# A minibinder against signal peptidase I

This site on signal peptidase I from Pseudomonadota poses a problem of mixed chemistry. Nonpolar side chains from helices, strands and loops lie beside exposed backbone groups, several arginines and an occasional aspartate. A binder has to fit the greasy surface while giving the polar groups it covers something in exchange for the water they lose.

Target sequence: MKSLKAWLAFVLMMVALRSAIADYNVVPSGSMMPTVLAGDRILVDKMAFDLRLPLTHIRLARLGEPQRGDIVTVDSRQAGELLLKRVVGLPGDVIALRDNVLTINGAAARYDPVAVAPASGDGVDDARYSDERLDGMSHLVRLAHANPGLRSSYGPVVVPPEHYLMLGDNRDDSADSRYYGFFARDELMGRTRRIAFSLDSEHGYLPRLERTGKRLDQGWQTP

Starting design, a 92-residue minibinder: SQKAKPLFLIGIAYSMAFDYLMAIKNGDEEAPYFYKRFRQIVEVARERLSDGQFRKFIESNIEVLKFLREMFSDNDLVVKHIDSLIDYLRSF

Predicted structure:
């Protein structure tokens, strides 16, 4: 009898600890369009990089290192908010953008245009979409067609040790490292690999069923 | 404070083992990912805990796995992987 009660308490405590392992976030903005849309509910692996004690800043161990192309949640001290961006620059990388063409360590990315249905909303999207490919990284980016943002050219900069350079996939509509600078490794809270489900906030919160369970950790795959 | 780390590590290891076993049961392609995390947590426990605390960590996780073995006794695939995890823990 006592061991059954102790067992149930132990099991309940184990269930409660799951919040330290994973998280569930609603994506509020389009800075990661078209890869991640506003209204997507993403699953966050909170153990991708570090093992942390809950409700503390104590890190018990490093479990993995951010990789180029990872989509990560960042608790940014500089921005004062939680961000969702793509890791583009690793420590020691030389990163530049020239008219939205990404260069890493002197190698320019290749851009293969793709046709993508307009993101949610009521109108025709006047941006263009391309598969950005460099050094094993492959993902769609959204580029402004006529008037690129002020930060469409950036750098060159060298990423310091234990810091990362992050960009949104919606290149001309993302407040990222071009605004905030480098993000310290300890600000990277987790890696996003899947969309749990998605609601279209622009169309009465209708489910976007085709996005349920979508993998975000694979390169661009032609429909 | 020193006692919080052993209990937390026991709980995280259990959660990773459980996620692994459920991924195995459901044919989830993420099973290897949970297995990798489980092994990483065991190594963290080995590094961070005293010899006595680590023995308790091992024993507690084996005890939970034996409970899960009874719970899932009608699923040969899950039982096979529980036994594999127990064998791994006993290797320390």
């Amino acid at each position: 009898m006592k061991s059954l009660k102790a067992w149930l308490a132990f099991v309940l405590m184990m269930v409660a600890l799951r919040s330290a392992i994973a998280d569930y976030n609603v994506v509020p903005s389009g800075s990661m369009m078209p890869t991640v849309l506003a209204g997507d509910r993403i699953l966050v692996d909170k153990m991708a990089f570090d093992l942390r004690l809950p409700l503390t800043h104590i890190r018990l161990a490093r479990l993995g290192e951010p990789q180029r192309g990872d989509i990560v949640t960042v608790d940014s001290r500089q921005a004062g908010e939680l961000l969702l961006k793509r890791v583009v620059g690793l420590p020691g990388d030389v990163i530049a953008l020239r008219d939205n063409v990404l260069t890493i360590n002197g190698a320019a990315a290749r851009y293969d245009p793709v046709a993508v249905a307009p993101a949610s909303g009521d109108g025709v999207d006047d941006a263009r979409y391309s598969d950005e490919r460099l050094d094993g990284m492959s993902h769609l980016v959204r580029l402004a067609h006529a008037n690129p943002g002020l930060r469409s050219s950036y750098g060159p900069v060298v990423v310091p040790p234990e810091h990362y350079l992050m960009l949104g996939d919606n290149r001309d509509d993302s407040a990222d490292s071009r605004y905030y600078g480098f993000f310290a490794r300890d600000e990277l809270m987790g890696r996003t690999r899947r969309i749990a489900f998605s609601l279209d906030s622009e169309h009465g919160y209708l489910p976007r069923l085709e996005r349920t369970g979508k993998r975000l950790d694979q390169g661009w795959q032609t429909p | 404070s020193q006692k919080a780390k052993p209990l937390f590590l026991i709980g995280i290891a259990y959660s990773m083992a459980f996620d692994y076993l459920m991924a195995i049961k459901n044919g989830d392609e993420e099973a290897p990912y949970f297995y990798k995390r489980f092994r990483q947590i065991v190594e963290v426990a080995r590094e961070r805990l005293s010899d006595g605390q680590f023995r308790k960590f091992i024993e507690s996780n084996i005890e939970v796995l034996k409970f899960l073995r009874e719970m899932f006794s009608d699923n040969d695939l899950v039982v096979k992987h529980i036994d594999s995890l127990i064998d791994y823990l006993r290797s320390f």

All structures and binding outcomes described here are computer predictions, and none is a measurement.

In the starting complex, binder helix 1 lays Phe8, Ile12 and Met16 against a nonpolar patch that includes target Ile21, Met47 and Leu51. Helix 2 runs past target Asp45 and hydrogen-bonds to the target backbone, while helix 3 meets target Trp7 and Phe10. The starting design serves as the running best until a variant displaces it.

Trial 1. S15V+R37K changes both helix 1 and helix 2. Binder Ser15 only grazes target Met14, Arg18 and Ile21. Binder Arg37 hydrogen-bonds to the backbone of target Met47 and Ala48 and rests on Met47, close to the like charge of target Arg191. Predicted binding is improved, and both replacements are carried forward. Val15 settles against target Met14, Leu17 and Ile21, while Lys37 keeps the backbone bond to Met47 without the close approach to Arg191. Better nonpolar burial or less repulsion could explain the gain, but this trial alone cannot separate them.

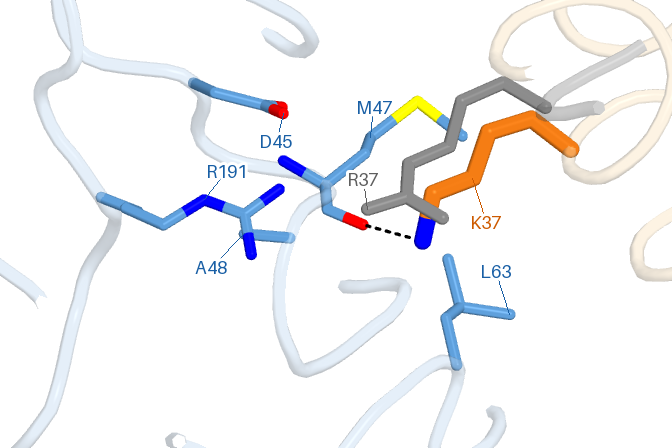
R37K beside target Asp45, Met47, Ala48, Leu63 and Arg191, with the old side chain in gray, the new one in orange and target residues in blue. Throughout, dashed lines are the polar contacts of just the one model drawn; the text follows the consensus of the predictions, so the two can differ.

Trial 2. G11F puts an aromatic ring on helix 1, where the glycine makes only faint contact with target Leu17. The variant is predicted to bind worse and is set aside. Phe11 reaches target Met13 and Leu17, but binder Ile41 loses its contact with target Leu51. The ring may prop the surfaces apart, gaining local contact at the expense of the fit elsewhere.

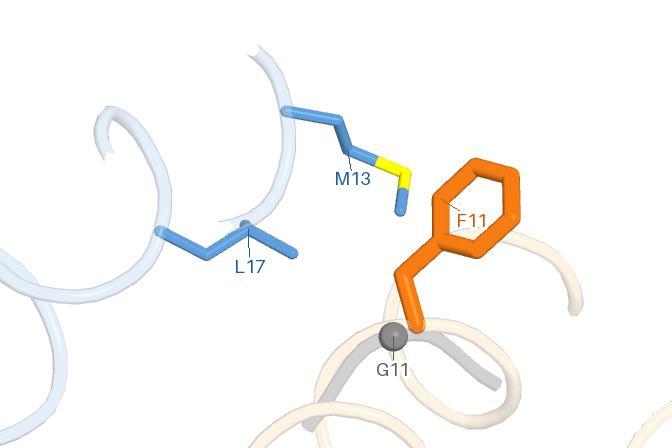
G11F with target Met13 and Leu17.

Trial 3. Y14K replaces a helix 1 tyrosine that, in the running best, lies against target Phe10. The replacement is predicted to strengthen binding and joins the running best. Lys14 has no lasting contact with the target, so the contacts do not explain the gain. An aromatic residue that touches the target is evidently not always the best choice for its position.

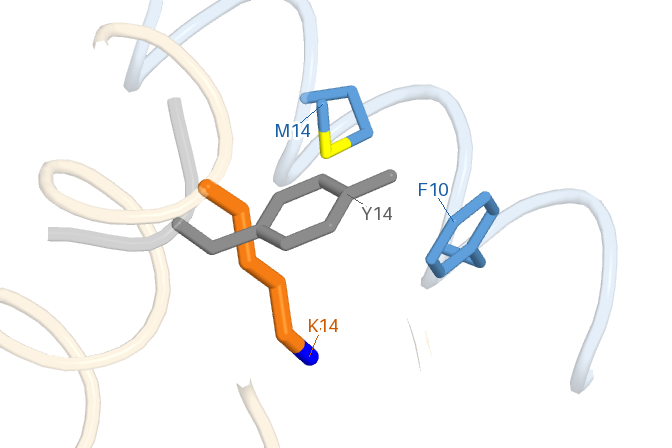
Y14K with target Phe10 and Met14.

Trial 4. I41F enlarges a helix 2 side chain that sits on target Met47. Predicted binding is greatly reduced, and Ile41 stays. Phe41 touches both Met47 and Leu51 of the target, and hydrogen bonds appear from binder Tyr33 to target Arg191 and from binder Lys37 to the backbone of target Ala48. On helix 1, however, Lys5 leaves target Leu60, and Phe8 leaves target Leu17 and Arg52. The ring probably takes up too much room and disturbs the seating of the neighboring helix.

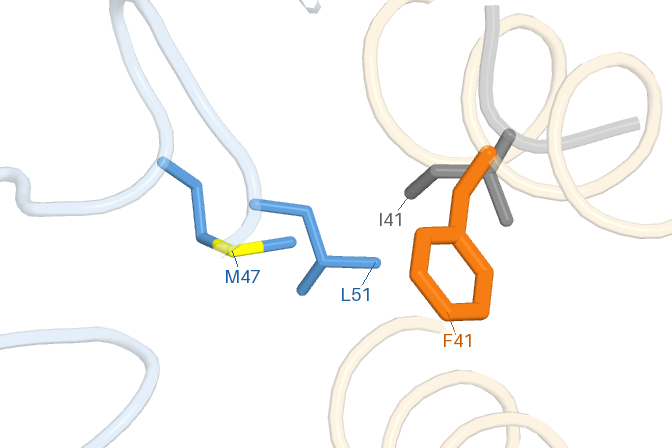
I41F with target Met47 and Leu51.

Trial 5. E30K+Y33L alters the early part of helix 2. Binder Glu30 forms salt bridges with target Arg193 and Arg215, and binder Tyr33 lies against target Asp45 and hydrogen-bonds to it. This pair is predicted to bind far worse, so neither replacement is kept. Neither new side chain holds a steady contact, although binder Lys37 gains a salt bridge with target Asp45. Placing a positive charge near arginines and removing the tyrosine hydroxyl are both plausible costs, and their shares cannot be told apart here.

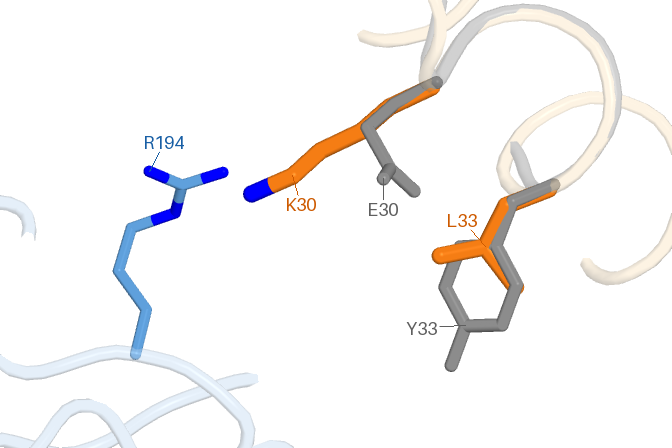
E30K+Y33L with target Arg194, the old binder laid onto the new pose.

Trial 6. Q53E adds a negative charge to helix 3, at a glutamine with no stable target contact. Predicted binding is essentially unchanged, and the running best retains Gln53. The glutamate likewise finds no partner, presumably because the position is too far from the target for this change to matter.

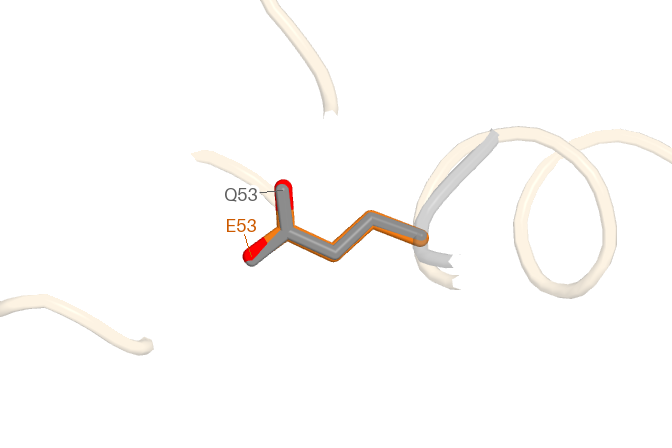
Q53E with the old binder laid onto the new pose and no target residue near enough to draw.

Trial 7. Y33K exchanges the helix 2 tyrosine that covers and hydrogen-bonds to target Asp45 for a lysine. The replacement is predicted to weaken binding and is dropped. Despite their opposite charges, Lys33 hardly meets Asp45, and binder Glu30 loses its salt bridge with target Arg193. A flexible amine seems a poor substitute for a hydroxyl held in position by a rigid ring.

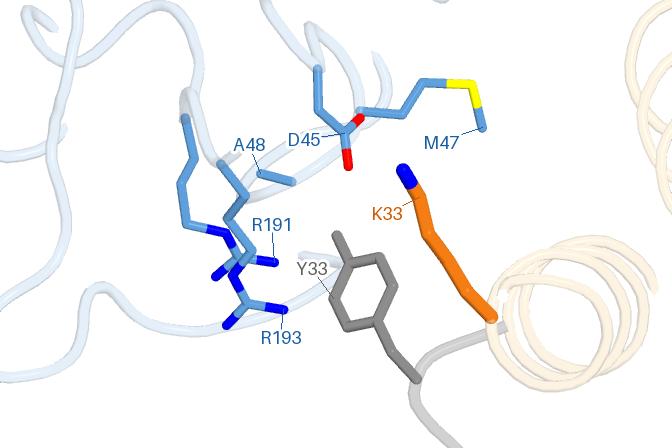
Y33K with target Asp45, Met47, Ala48, Arg191 and Arg193.

Trial 8. M16E introduces an acid on helix 1, where the methionine rests on target Ile21 and Met47. The variant is predicted to bind about as well as the running best, which keeps Met16. Glu16 only brushes those target residues. Binder Phe8 loses target Leu17 and binder Ile12 loses target Met47, while binder Val44 gains target Leu51. The methionine's packing may contribute little, or the rearrangement may offset its loss.

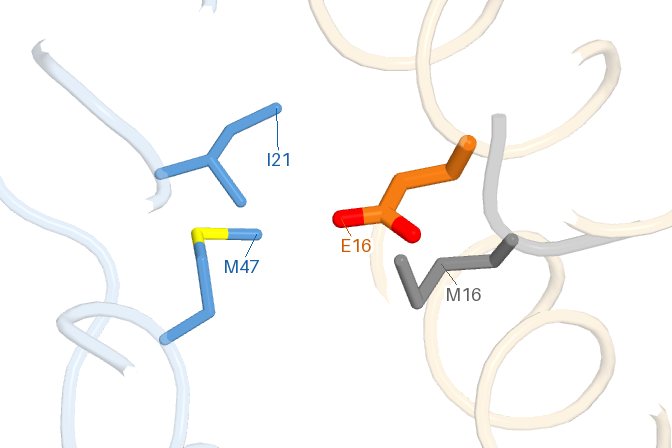
M16E with target Ile21 and Met47.

Trial 9. I12V trims a helix 1 side chain that contacts target Leu17, Ile21 and Met47. Predicted binding is improved, and Val12 is carried forward. The valine still meets Ile21 and Met47 but no longer Leu17. Binder Phe8 shifts from target Leu17 to Ile21, binder Met16 releases Ile21, and binder Phe67 gains target Phe10. A smaller branched residue may let the surrounding side chains settle more comfortably while keeping the patch nonpolar.

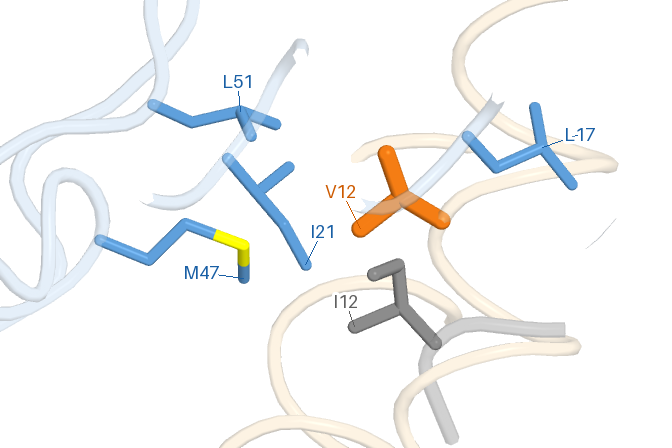
I12V with target Leu17, Ile21, Met47 and Leu51.

Trial 10. K5I replaces a lysine near the start of helix 1 that skims target Leu53 and Leu60. This variant is predicted to bind better and becomes the running best. Ile5 lies firmly against both leucines, and binder Val44 picks up target Ala61. The likely reason is that a branched hydrocarbon covers a leucine surface better than a mobile chain whose charged tip prefers water.

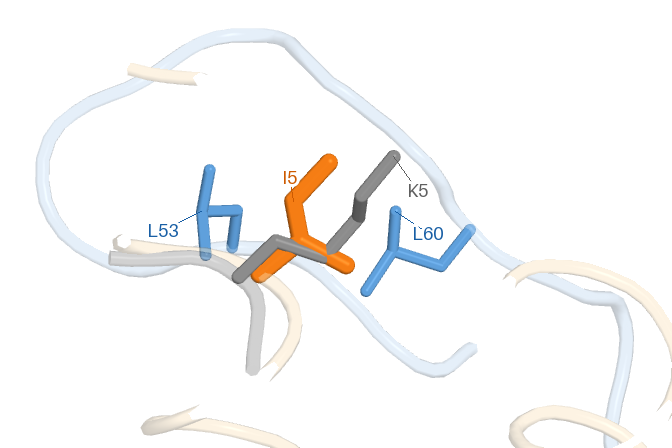
K5I with target Leu53 and Leu60.

Trial 11. Y33L, now made alone, replaces the binder tyrosine that hydrogen-bonds to target Asp45. Predicted binding is reduced, so Tyr33 remains. Leu33 makes only glancing contact with target Arg193, and binder Lys37 loses its bond to the backbone of target Ala48. Since neither lysine nor leucine matches it, the tyrosine probably matters for its reach and hydrogen bond together. The larger drop in trial 5 suggests an additional cost from E30K, although the running best was different then.

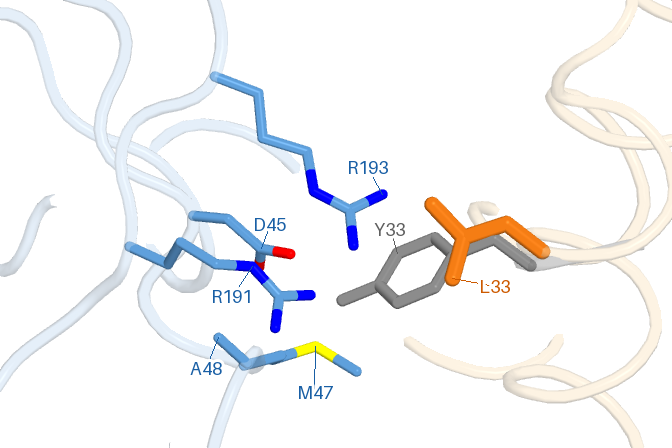
Y33L with target Asp45, Met47, Ala48, Arg191 and Arg193.

Trial 12. M16V shortens a helix 1 residue whose partner is now target Met47. There is no appreciable change in predicted binding, and the replacement is not adopted. Val16 keeps the Met47 contact. Binder Lys14 and Val64 gain target Met13 and Phe10, respectively, while binder Phe8, Val12 and Lys37 lose their respective links to target Ile21, Met47 and Ala48. Together with M16E, this suggests a position that tolerates quite different side chains.

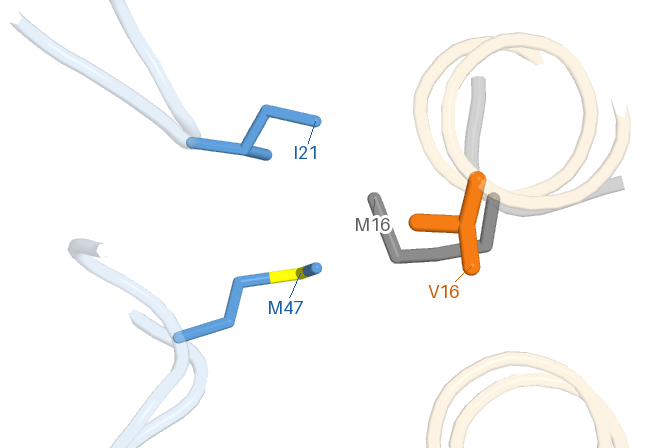
M16V with target Ile21 and Met47.

Trial 13. V15S restores the starting serine on helix 1, where the valine nestles among target Met14, Leu17 and Ile21. The reversal is predicted to weaken binding, and Val15 stays. Ser15 barely reaches target Arg18 and Ile21, and binder Phe8 also loses Ile21. This isolates one half of trial 1 and supports the inference that a nonpolar side chain here covers a surface that a small hydroxyl-bearing one cannot.

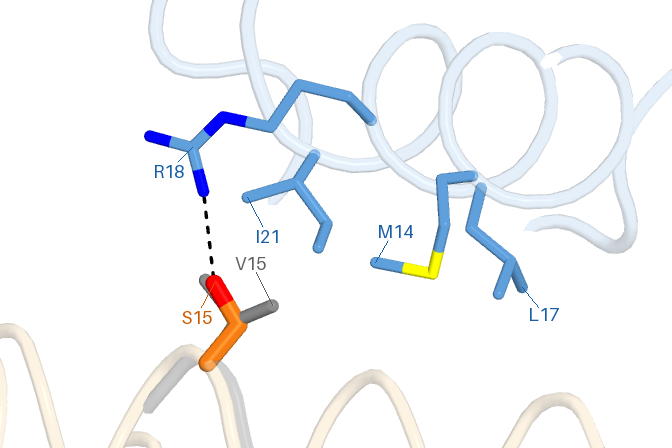
V15S with target Met14, Leu17, Arg18 and Ile21.

Trial 14. K37R restores the starting arginine on helix 2. The lysine hydrogen-bonds to the backbone of target Met47 and Ala48 and leans on Met47. Predicted binding is about the same, so the running best keeps Lys37. Arg37 preserves those contacts and adds packing and a backbone bond with target Leu63, but it again approaches target Arg191, and binder Glu30 loses its salt bridge with target Arg193. These effects may cancel. Read with trial 13, the result points to S15V as the main source of the gain in trial 1.

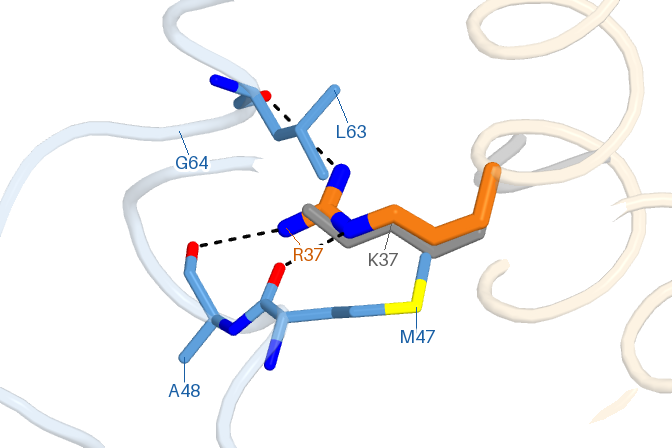
K37R with target Met47, Ala48, Leu63 and Gly64.

Trial 15. F8I+E70R changes helices 1 and 3. Binder Phe8 is surrounded by target Ile21, Leu51, Arg52, Leu53, Pro54 and Leu60, whereas binder Glu70 has no persistent partner on the target. Predicted binding is sharply reduced, and both replacements are discarded. Ile8 retains only Pro54, Arg70 just brushes target Lys2, and binder Val44 loses target Leu51. Emptying the pocket that the ring filled is the likelier cause, but neither replacement is tested alone, so a cost from Arg70 remains possible.

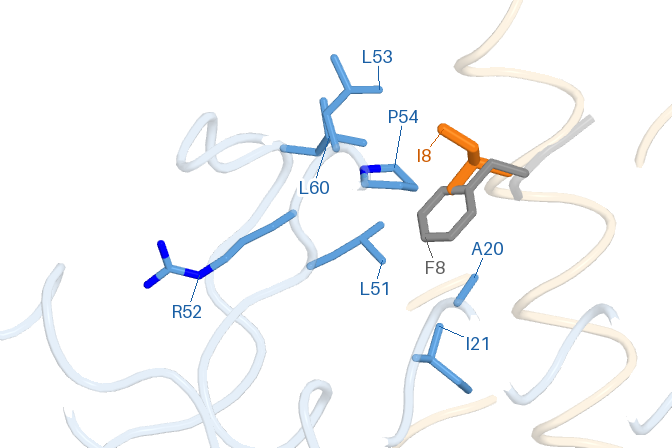
F8I with target Ala20, Ile21, Leu51, Arg52, Leu53, Pro54 and Leu60.

Trial 16. F34N puts a small polar residue in place of a helix 2 phenylalanine that does not steadily engage the target. The variant is predicted to bind much as before, and Phe34 is retained. Asn34 does not engage the target either. Binder Phe8, Lys37 and Phe72 lose their respective links to target Ile21, Ala48 and Trp7, which suggests that some contacts can come and go at little cost.

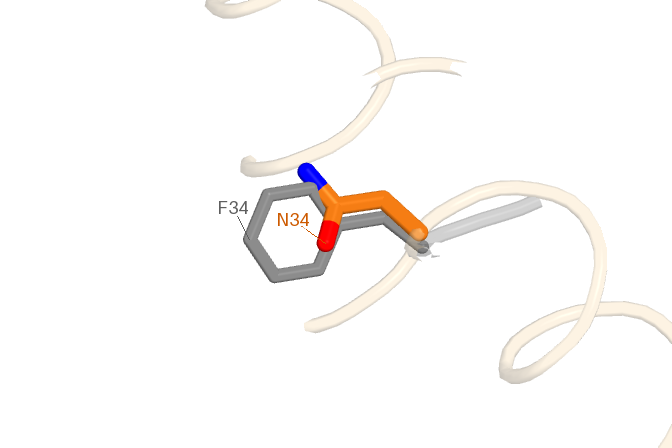
F34N, with no target residue close enough to be drawn.

The best design overall is the one from trial 10. It carries K5I+I12V+Y14K+S15V+R37K and is predicted to bind far better than the start, with a confidently modelled interface.

Final sequence: SQKAIPLFLIGVAKVMAFDYLMAIKNGDEEAPYFYKKFRQIVEVARERLSDGQFRKFIESNIEVLKFLREMFSDNDLVVKHIDSLIDYLRSF

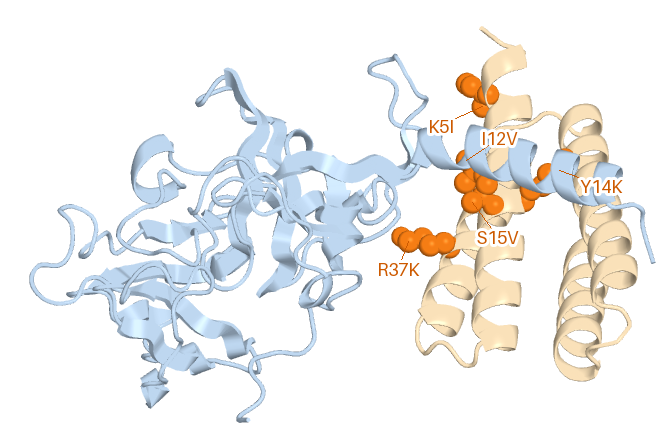
The whole final complex, with the target in pale blue, the binder in pale orange and the side chains that differ from the start as orange spheres.

Against this target, the predictions favor a nonpolar face on binder helix 1 with carefully sized side chains. Ile5 covers target Leu53 and Leu60, Val12 fits against target Ile21 and Met47, and Val15 covers target Met14, Leu17 and Ile21. Binder Phe8 appears to be the aromatic anchor in the pocket around target Leu51 and Leu60, although it is changed only as part of a pair. Lysine is preferred to tyrosine at binder position 14, for reasons the contacts leave open.

On helix 2, the predictions favor tyrosine at position 33 for its hydrogen bond to target Asp45, isoleucine at 41 against target Met47 and Leu51, and probably an acid at 30 facing target Arg193 and Arg215. Either lysine or arginine at 37 can bond to the target backbone. The modelled interface also includes salt bridges from binder Asp19 and Glu29, backbone bonds from binder Gln40 and Arg48, and a cover of binder Phe18, Phe67, Leu68, Met71 and Phe72 around target Trp7 and Phe10, though none of these residues is varied.

Binder positions 16, 34 and 53 accept the replacements tried with little predicted effect. The predictions argue against bulky rings at 11 and 41, a return to lysine at 5 or serine at 15, and loss of the tyrosine at 33. With less certainty, they also disfavor a smaller side chain at 8 and a positive charge at 30.